The starting design was a 92-residue minibinder set against the SSCRP protein of Ceratocystis, which it met mainly through its second strand and first helix.

Target sequence: MKFSLASTLLAAVAAVSAAPSKQLDDRSTPAELTFRFHAAAAQYDLSFPADGQFHETGNTELNVNLIDTPGINAMSQCEFKTNGAMALAPTLDTSGNPQVAVGPPQPIIAVKCWGSCVPIYGDCFINGVPQGACCSGYCAANKCRPFQVSVTY

Starting binder: GRRYDIIALDADGNFLSSWRVQGDDITPEVLAELRAFIAAFLKALRERGIDPVILIEEKRDDRASATLRGRYRARLDADDRLVVEPLPLPPN

Folding the sequences together gives this model.
Amino acid sequence: MKFSLASTLLAAVAAVSAAPSKQLDDRSTPAELTFRFHAAAAQYDLSFPADGQFHETGNTELNVNLIDTPGINAMSQCEFKTNGAMALAPTLDTSGNPQVAVGPPQPIIAVKCWGSCVPIYGDCFINGVPQGACCSGYCAANKCRPFQVSVTY
Amino acid sequence: GRRYDIIALDADGNFLSSWRVQGDDITPEVLAELRAFIAAFLKALRERGIDPVILIEEKRDDRASATLRGRYRARLDADDRLVVEPLPLPPN
């Protein structure tokens, strides 16, 4: 199967960072995640394992525009299921915690994630050996660093 | 469906951020949301003195193995409008 050049470009950028699949090689128990889904004046939580399977939100009516995604690099390690087409953008809350913005606002039907990520200031490399993807997506000088740019959408 | 992967790199080629658009029917509204996300990011970087390279890769569907349909470079103009120019696909 041929690898697309878009995936090659992303892989070249990610070649500075370790692939997340290595964190699961020695474990059979997936990490438990809790995401918070925000609409205008309402929110709901979903707790689910990062097991590579879709888990339904049970909420098909709230128009979600922002998701709190602690404990994982959601843009690289998660898929969100919606009925409509969508744009996804990473952002941060006021405390520097990771979020994903959704446009246009719409119900999120299900989510799946896989793997784990190295927390901010954790080692993304030890003696040249990759330790996994940073939760921030940013590995520099062998350490995971805070997100570089905070953007309000 | 279609998929667009959008990647921001600094002048040294380091990863800064990425966005994604996907779906069977990508409407002008969805593209407007992407434009708003990218514009906000570029404005924040301009305030910090960073001028990133924005690359856009159009794929036939949402699979990682999808054939690249187009490659583009993006920037904001003086009116904060997204300007997109095509790049050559890799040769051969």

The binder's second strand paired with a target strand, with backbone hydrogen bonds from binder Arg20 and Gln22 to target Leu88 and Met86. Its first helix ran from target Ala85 and Pro104, across Ala87 and Ala89, to the target's C-terminal tail, Gln148 to Tyr153. All structures and outcomes described here were computed, and none was measured. Each mutant was made from the template, meaning the best binder so far.

The first mutant carried p.Phe41Ser, in the first helix, where phenylalanine had rested against target Val149. Against the template, it likely lost on binding by a wide margin. No reliable bound arrangement emerged. A small, polar serine presumably could not cover the hydrophobic tail as the ring had.

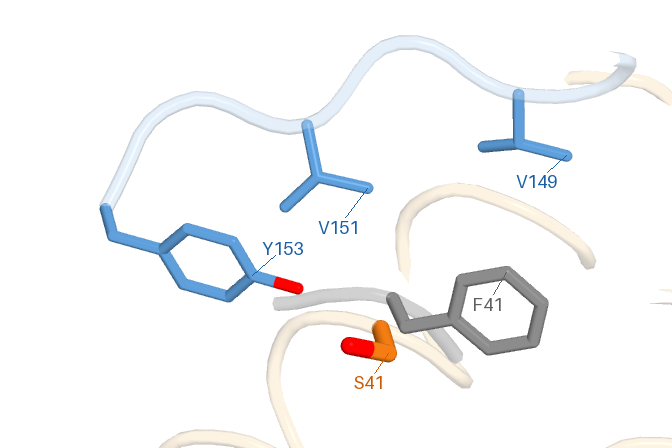
Binder p.Phe41Ser is shown with target Val149, Val151 and Tyr153, with the old side chain gray, the new one orange and target residues blue. Here and below, any dashes link polar atoms that lie close in one sampled model; a bond that most other predictions lack is treated as absent in the text.

One helical turn earlier, p.Phe37Gln replaced a ring that touched target Ala87, Leu88, Ala89, Ala101 and Tyr153. Predicted binding after the substitution was sharply reduced. The binder could not be placed with confidence, probably because this nonpolar patch offered little to repay the burial of an amide.

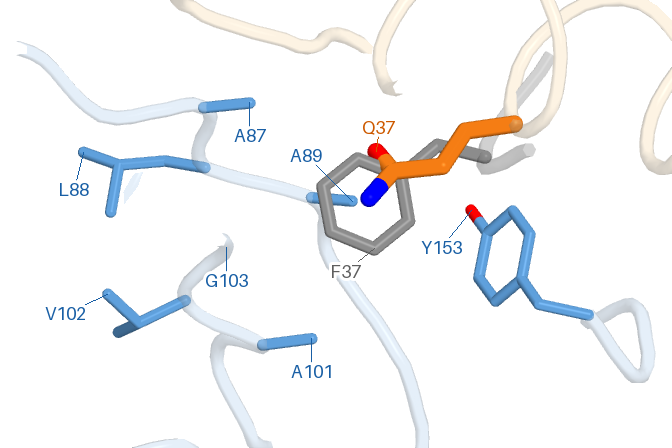
Binder p.Phe37Gln is shown with target Ala87, Ala89, Ala101 and Tyr153.

The substitution p.Ala44Val enlarged a helix residue that only grazed target Val149, Ser150 and Val151. Introducing it was predicted to raise binding. Valine settled against target Val149, the binder shifted, and binder Phe37 gained a backbone hydrogen bond to target Tyr153. The added methyl groups plausibly filled a gap beside the tail. This mutant became the template.

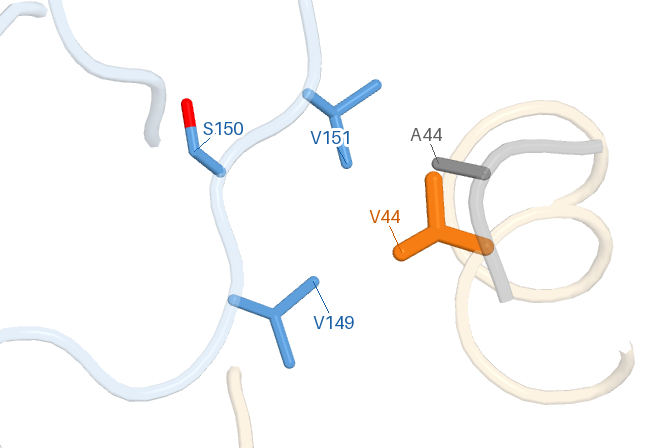
Binder p.Ala44Val is shown with target Val149, Ser150 and Val151.

Next, p.Phe37Ala removed the ring that now lay against target Ala87, Ala89, Ala101, Gly103 and Tyr153. With it in place, the target was predicted to be engaged far worse than by the template. The complex had no dependable geometry, suggesting that a methyl group left too much of the patch uncovered.

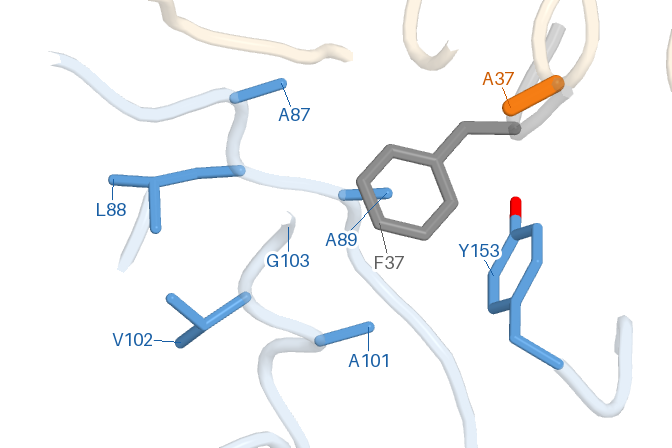
Binder p.Phe37Ala is shown with target Ala87, Ala89, Ala101 and Tyr153.

In a binder loop, p.Glu85Asp shortened an acidic residue with no stable target contact. Under this substitution, computed binding was essentially unaffected. Aspartate kept the charge and likewise found no partner.

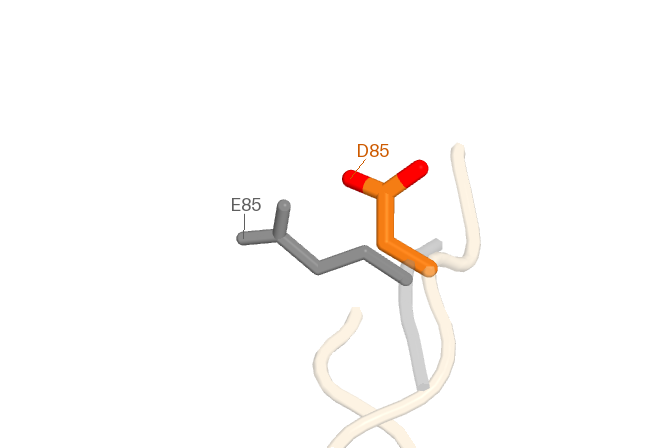
Binder p.Glu85Asp is shown with no target residue near enough to draw.

On the second strand, p.Ser18Trp replaced a serine that brushed target Met75 and Pro90. Against the template, it likely tied on binding. Tryptophan leaned on target Met75 and Ser76, but the binder moved and its Phe37 lost the hydrogen bond to target Tyr153. Gain and loss may have cancelled, and the substitution was not kept.

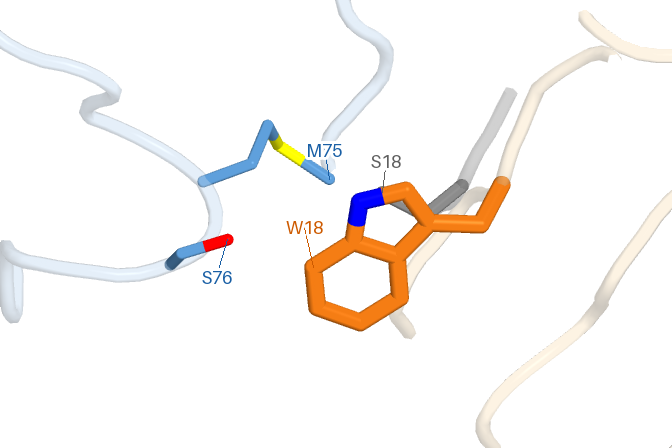
Binder p.Ser18Trp is shown with target Met75 and Ser76.

Along the same strand, p.Arg20Lys changed a residue that hydrogen-bonded to the backbone of target Met75 and Cys78, and both paired with and lay against Leu88. Modelled binding afterwards was about unchanged. Lysine lost the bond to Cys78, kept the other interactions and nestled against Met75. As the binder shifted, its Phe37 reached target Val102 and its Val44 reached target Val151. Either long, cationic donor seemed adequate, and arginine stayed.

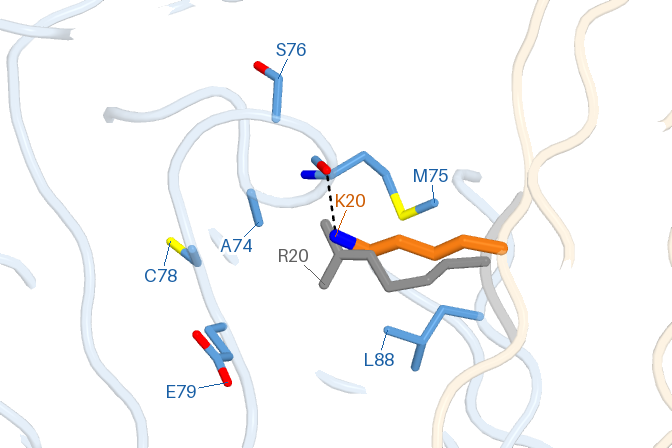
Binder p.Arg20Lys is shown with target Met75, Cys78, Glu79 and Leu88.

In the third strand, p.Glu57Asp altered a residue without a lasting target contact. Introducing it was expected to leave binding intact. The binder's position changed, but aspartate also made no steady contact, and the template stood.

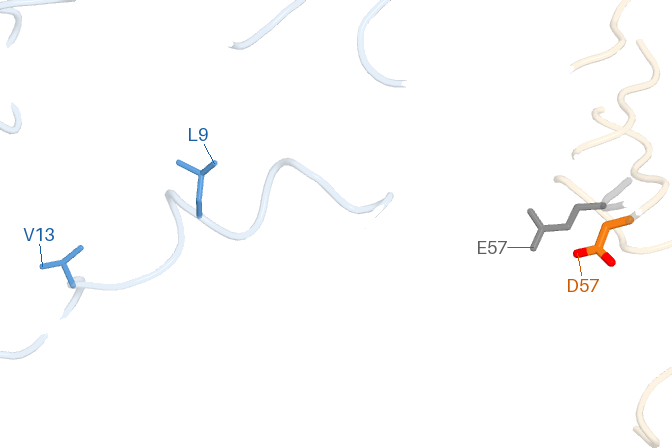
Binder p.Glu57Asp is shown with target Leu9 and Val13.

The mutant p.Phe37Met exchanged the helix ring lying on the target's alanine patch and Tyr153 for a thioether chain. With it in place, the target was engaged about as well as by the template, according to the prediction. In a shifted arrangement, methionine still reached target Ala87, Ala89, Ala101 and Tyr153, though without the Gly103 contact or the hydrogen bond. A long, flexible, nonpolar chain could apparently stand in for the ring, but the template kept phenylalanine.

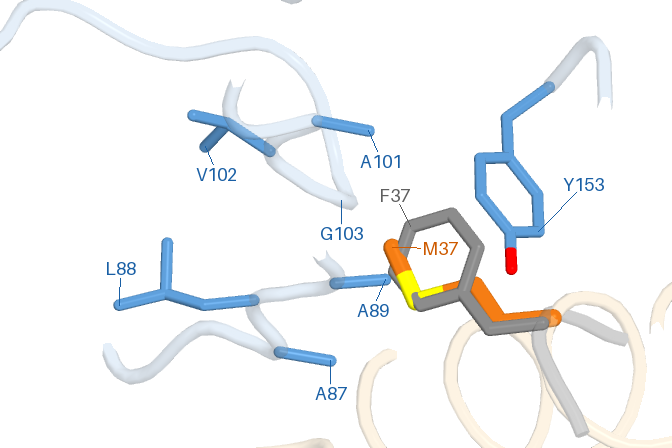
Binder p.Phe37Met is shown with target Ala87, Ala89, Ala101 and Tyr153.

Near the start of the helix, p.Val30Leu lengthened a side chain seated on target Ala85 and Met86. Under this substitution, predicted binding was far worse. Leucine touched the same residues, but the binder moved. Its Ala36 gained target Tyr153, while its Glu29 lost target Pro104 and its Glu33 lost target Gly103 and Pro104. The extra bulk probably levered this end of the helix away.

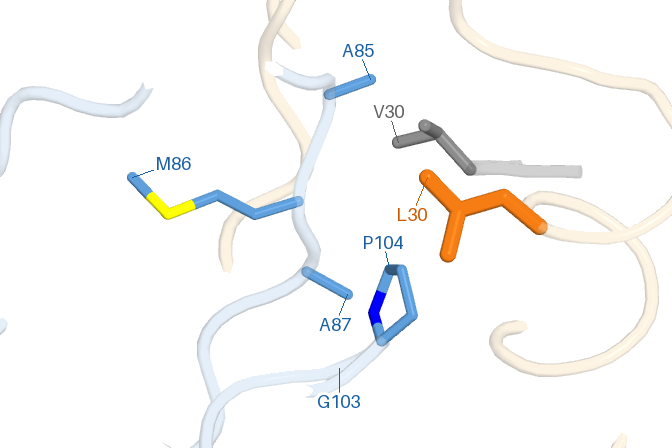
Binder p.Val30Leu is shown with target Ala85, Met86, Gly103 and Pro104.

A turn further on, p.Leu34Tyr replaced a leucine that skimmed target Ala87. Against the template, it likely lost heavily on binding. Tyrosine touched Ala87 just as lightly. The binder repositioned, bringing its Asn14 and Leu16 onto target Ala140 and Tyr138, respectively, while its Phe37 lost the hydrogen bond to target Tyr153. The larger ring may have disturbed the seating of the helix, though the contacts did not explain so large a loss.

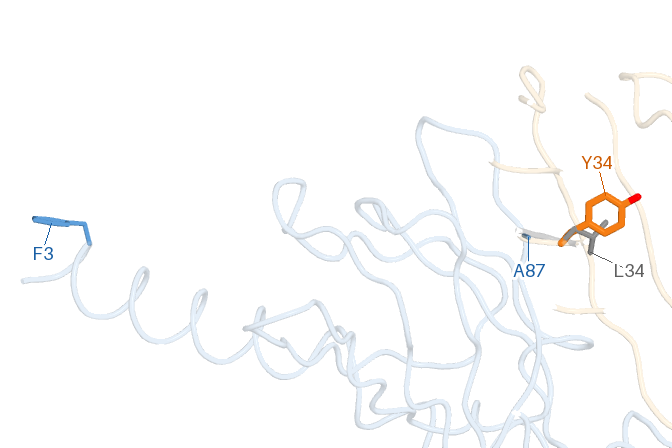
Binder p.Leu34Tyr is shown with target Phe3 and Ala87.

At the far end of the helix, p.Arg48Asn shortened a residue that hydrogen-bonded to the backbone of target Gln148. Computed binding after the change was reduced. Asparagine made no steady contact, and in the shifted complex binder Phe41 left target Val149, although binder Val44 gained target Val151. Asparagine can donate hydrogen bonds but probably lacked the reach.

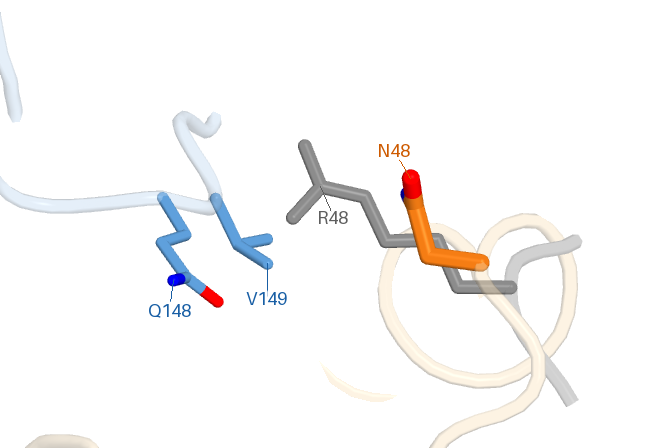
Binder p.Arg48Asn is shown with target Gln148 and Val149.

The substitution p.Pro86Asp replaced a loop proline that had no regular partner on the target. Introducing it was predicted to leave binding much as it was. Aspartate found no partner either, so neither rigidity nor charge seemed to matter here, and proline stayed.

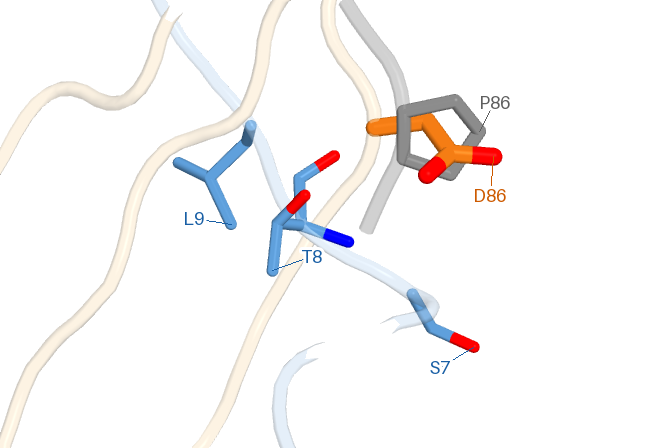
Binder p.Pro86Asp is shown with target Ser7, Thr8 and Leu9.

In the loop leading into the first helix, p.Ile26Phe changed a residue that scarcely met target Ala85. With it in place, modelled engagement of the target was far worse than by the template. No trustworthy placement was found. The ring may have crowded the junction of strand and helix, but there were no contacts to confirm this.

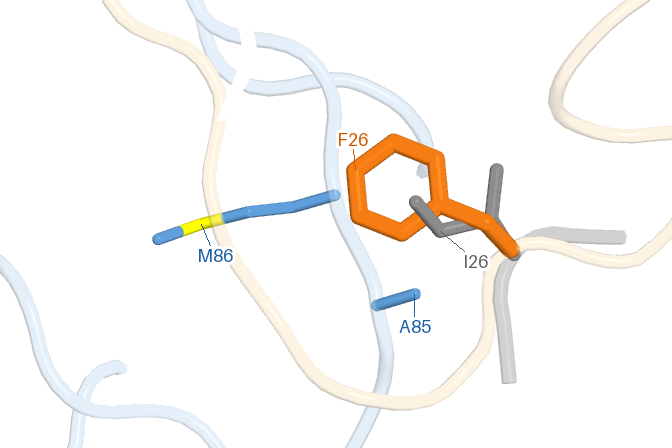
Binder p.Ile26Phe is shown with target Ala85 and Met86.

The mutant p.Phe37Leu put a branched aliphatic chain where the ring had covered the target's alanine patch and Tyr153. Under this substitution, computed binding was far worse. The binder's position became uncertain. Since methionine had been tolerated, hydrophobicity alone seemed insufficient, and the shorter, forked leucine probably could not spread across the patch.

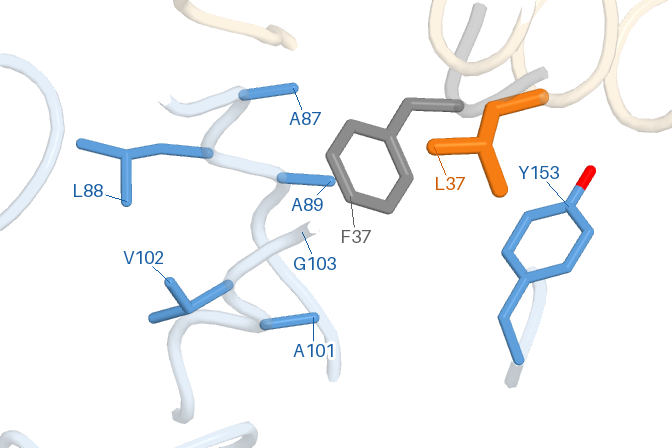
Binder p.Phe37Leu is shown with target Ala87, Ala89, Ala101 and Tyr153.

In the binder's C-terminal loop, p.Leu87Ala trimmed a leucine with no persistent target contact. Against the template, it likely won on binding, as predicted from the model. Alanine made no steady contact either, while binder Phe37 gained target Val102 and binder Glu29 lost target Pro104. These small changes did not clearly explain the gain, which was presumably indirect. The mutant, carrying both Val44 and Ala87, became the template.

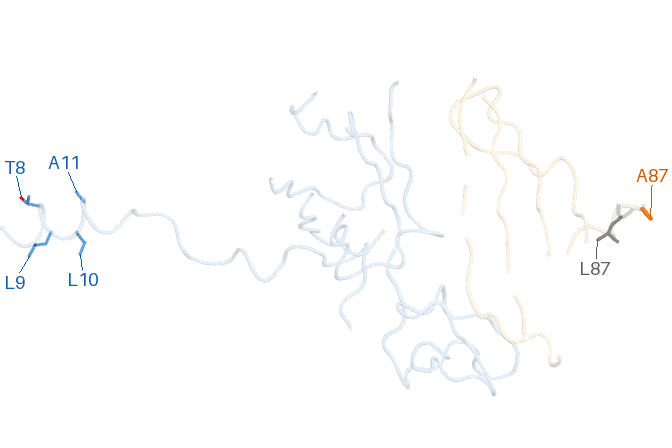
Binder p.Leu87Ala is shown with target Thr8, Leu9, Leu10 and Ala11.

On this template, p.Phe37Ala removed a ring touching target Ala87 to Ala89, Ala101 to Gly103, and Tyr153. Predicted binding afterwards was reduced. Alanine touched only Tyr153. The binder shifted, its Trp19 meeting target Pro90 and its Val30 meeting target Ala87, while its Glu33 left target Pro104. The loss was milder than on the earlier template, but again suggested that the patch needed covering.

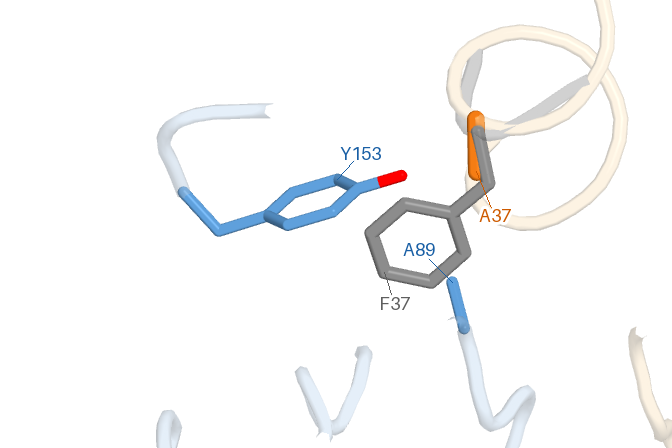
Binder p.Phe37Ala is shown with target Ala89 and Tyr153.

The best design overall was p.Ala44Val/p.Leu87Ala, which had a confidently modelled interface and was predicted to bind far better than the starting design.

Final binder: GRRYDIIALDADGNFLSSWRVQGDDITPEVLAELRAFIAAFLKVLRERGIDPVILIEEKRDDRASATLRGRYRARLDADDRLVVEPAPLPPN

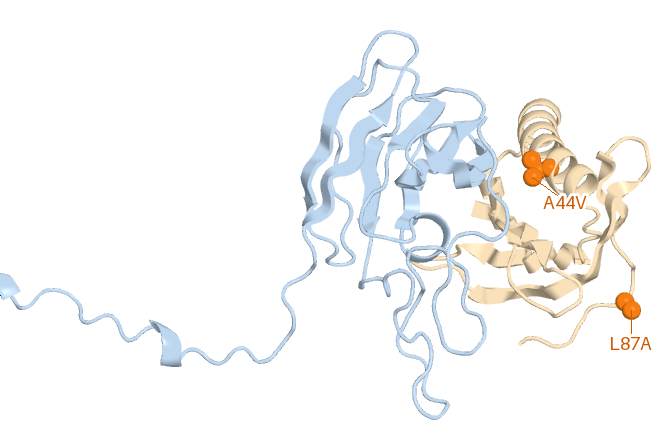
The whole final complex is shown with the target pale blue, the binder pale orange and the side chains of p.Ala44Val/p.Leu87Ala as orange spheres.

The predictions favored a binder that paired a strand with target Met86 and Leu88, through binder positions 22 and 20, and laid a closely fitted, nonpolar helix face alongside. Position 20 accepted arginine or lysine as a donor to the target backbone. Position 37 called for a nonpolar side chain with reach, phenylalanine or methionine, over the target's alanine patch and Tyr153. The target's tail was best served by binder Phe41 and Val44 against Val149, with the long binder Arg48 reaching the backbone of target Gln148. Outside the contact surface, alanine was favored over leucine at binder position 87, for unclear reasons.

The predictions argued against alanine, glutamine or leucine at binder position 37, and against short polar residues at 41 and 48. They also disfavored the bulkier residues tried at 26, 30 and 34, where the original isoleucine, valine and leucine appeared to fit better beside target Ala85 to Ala87.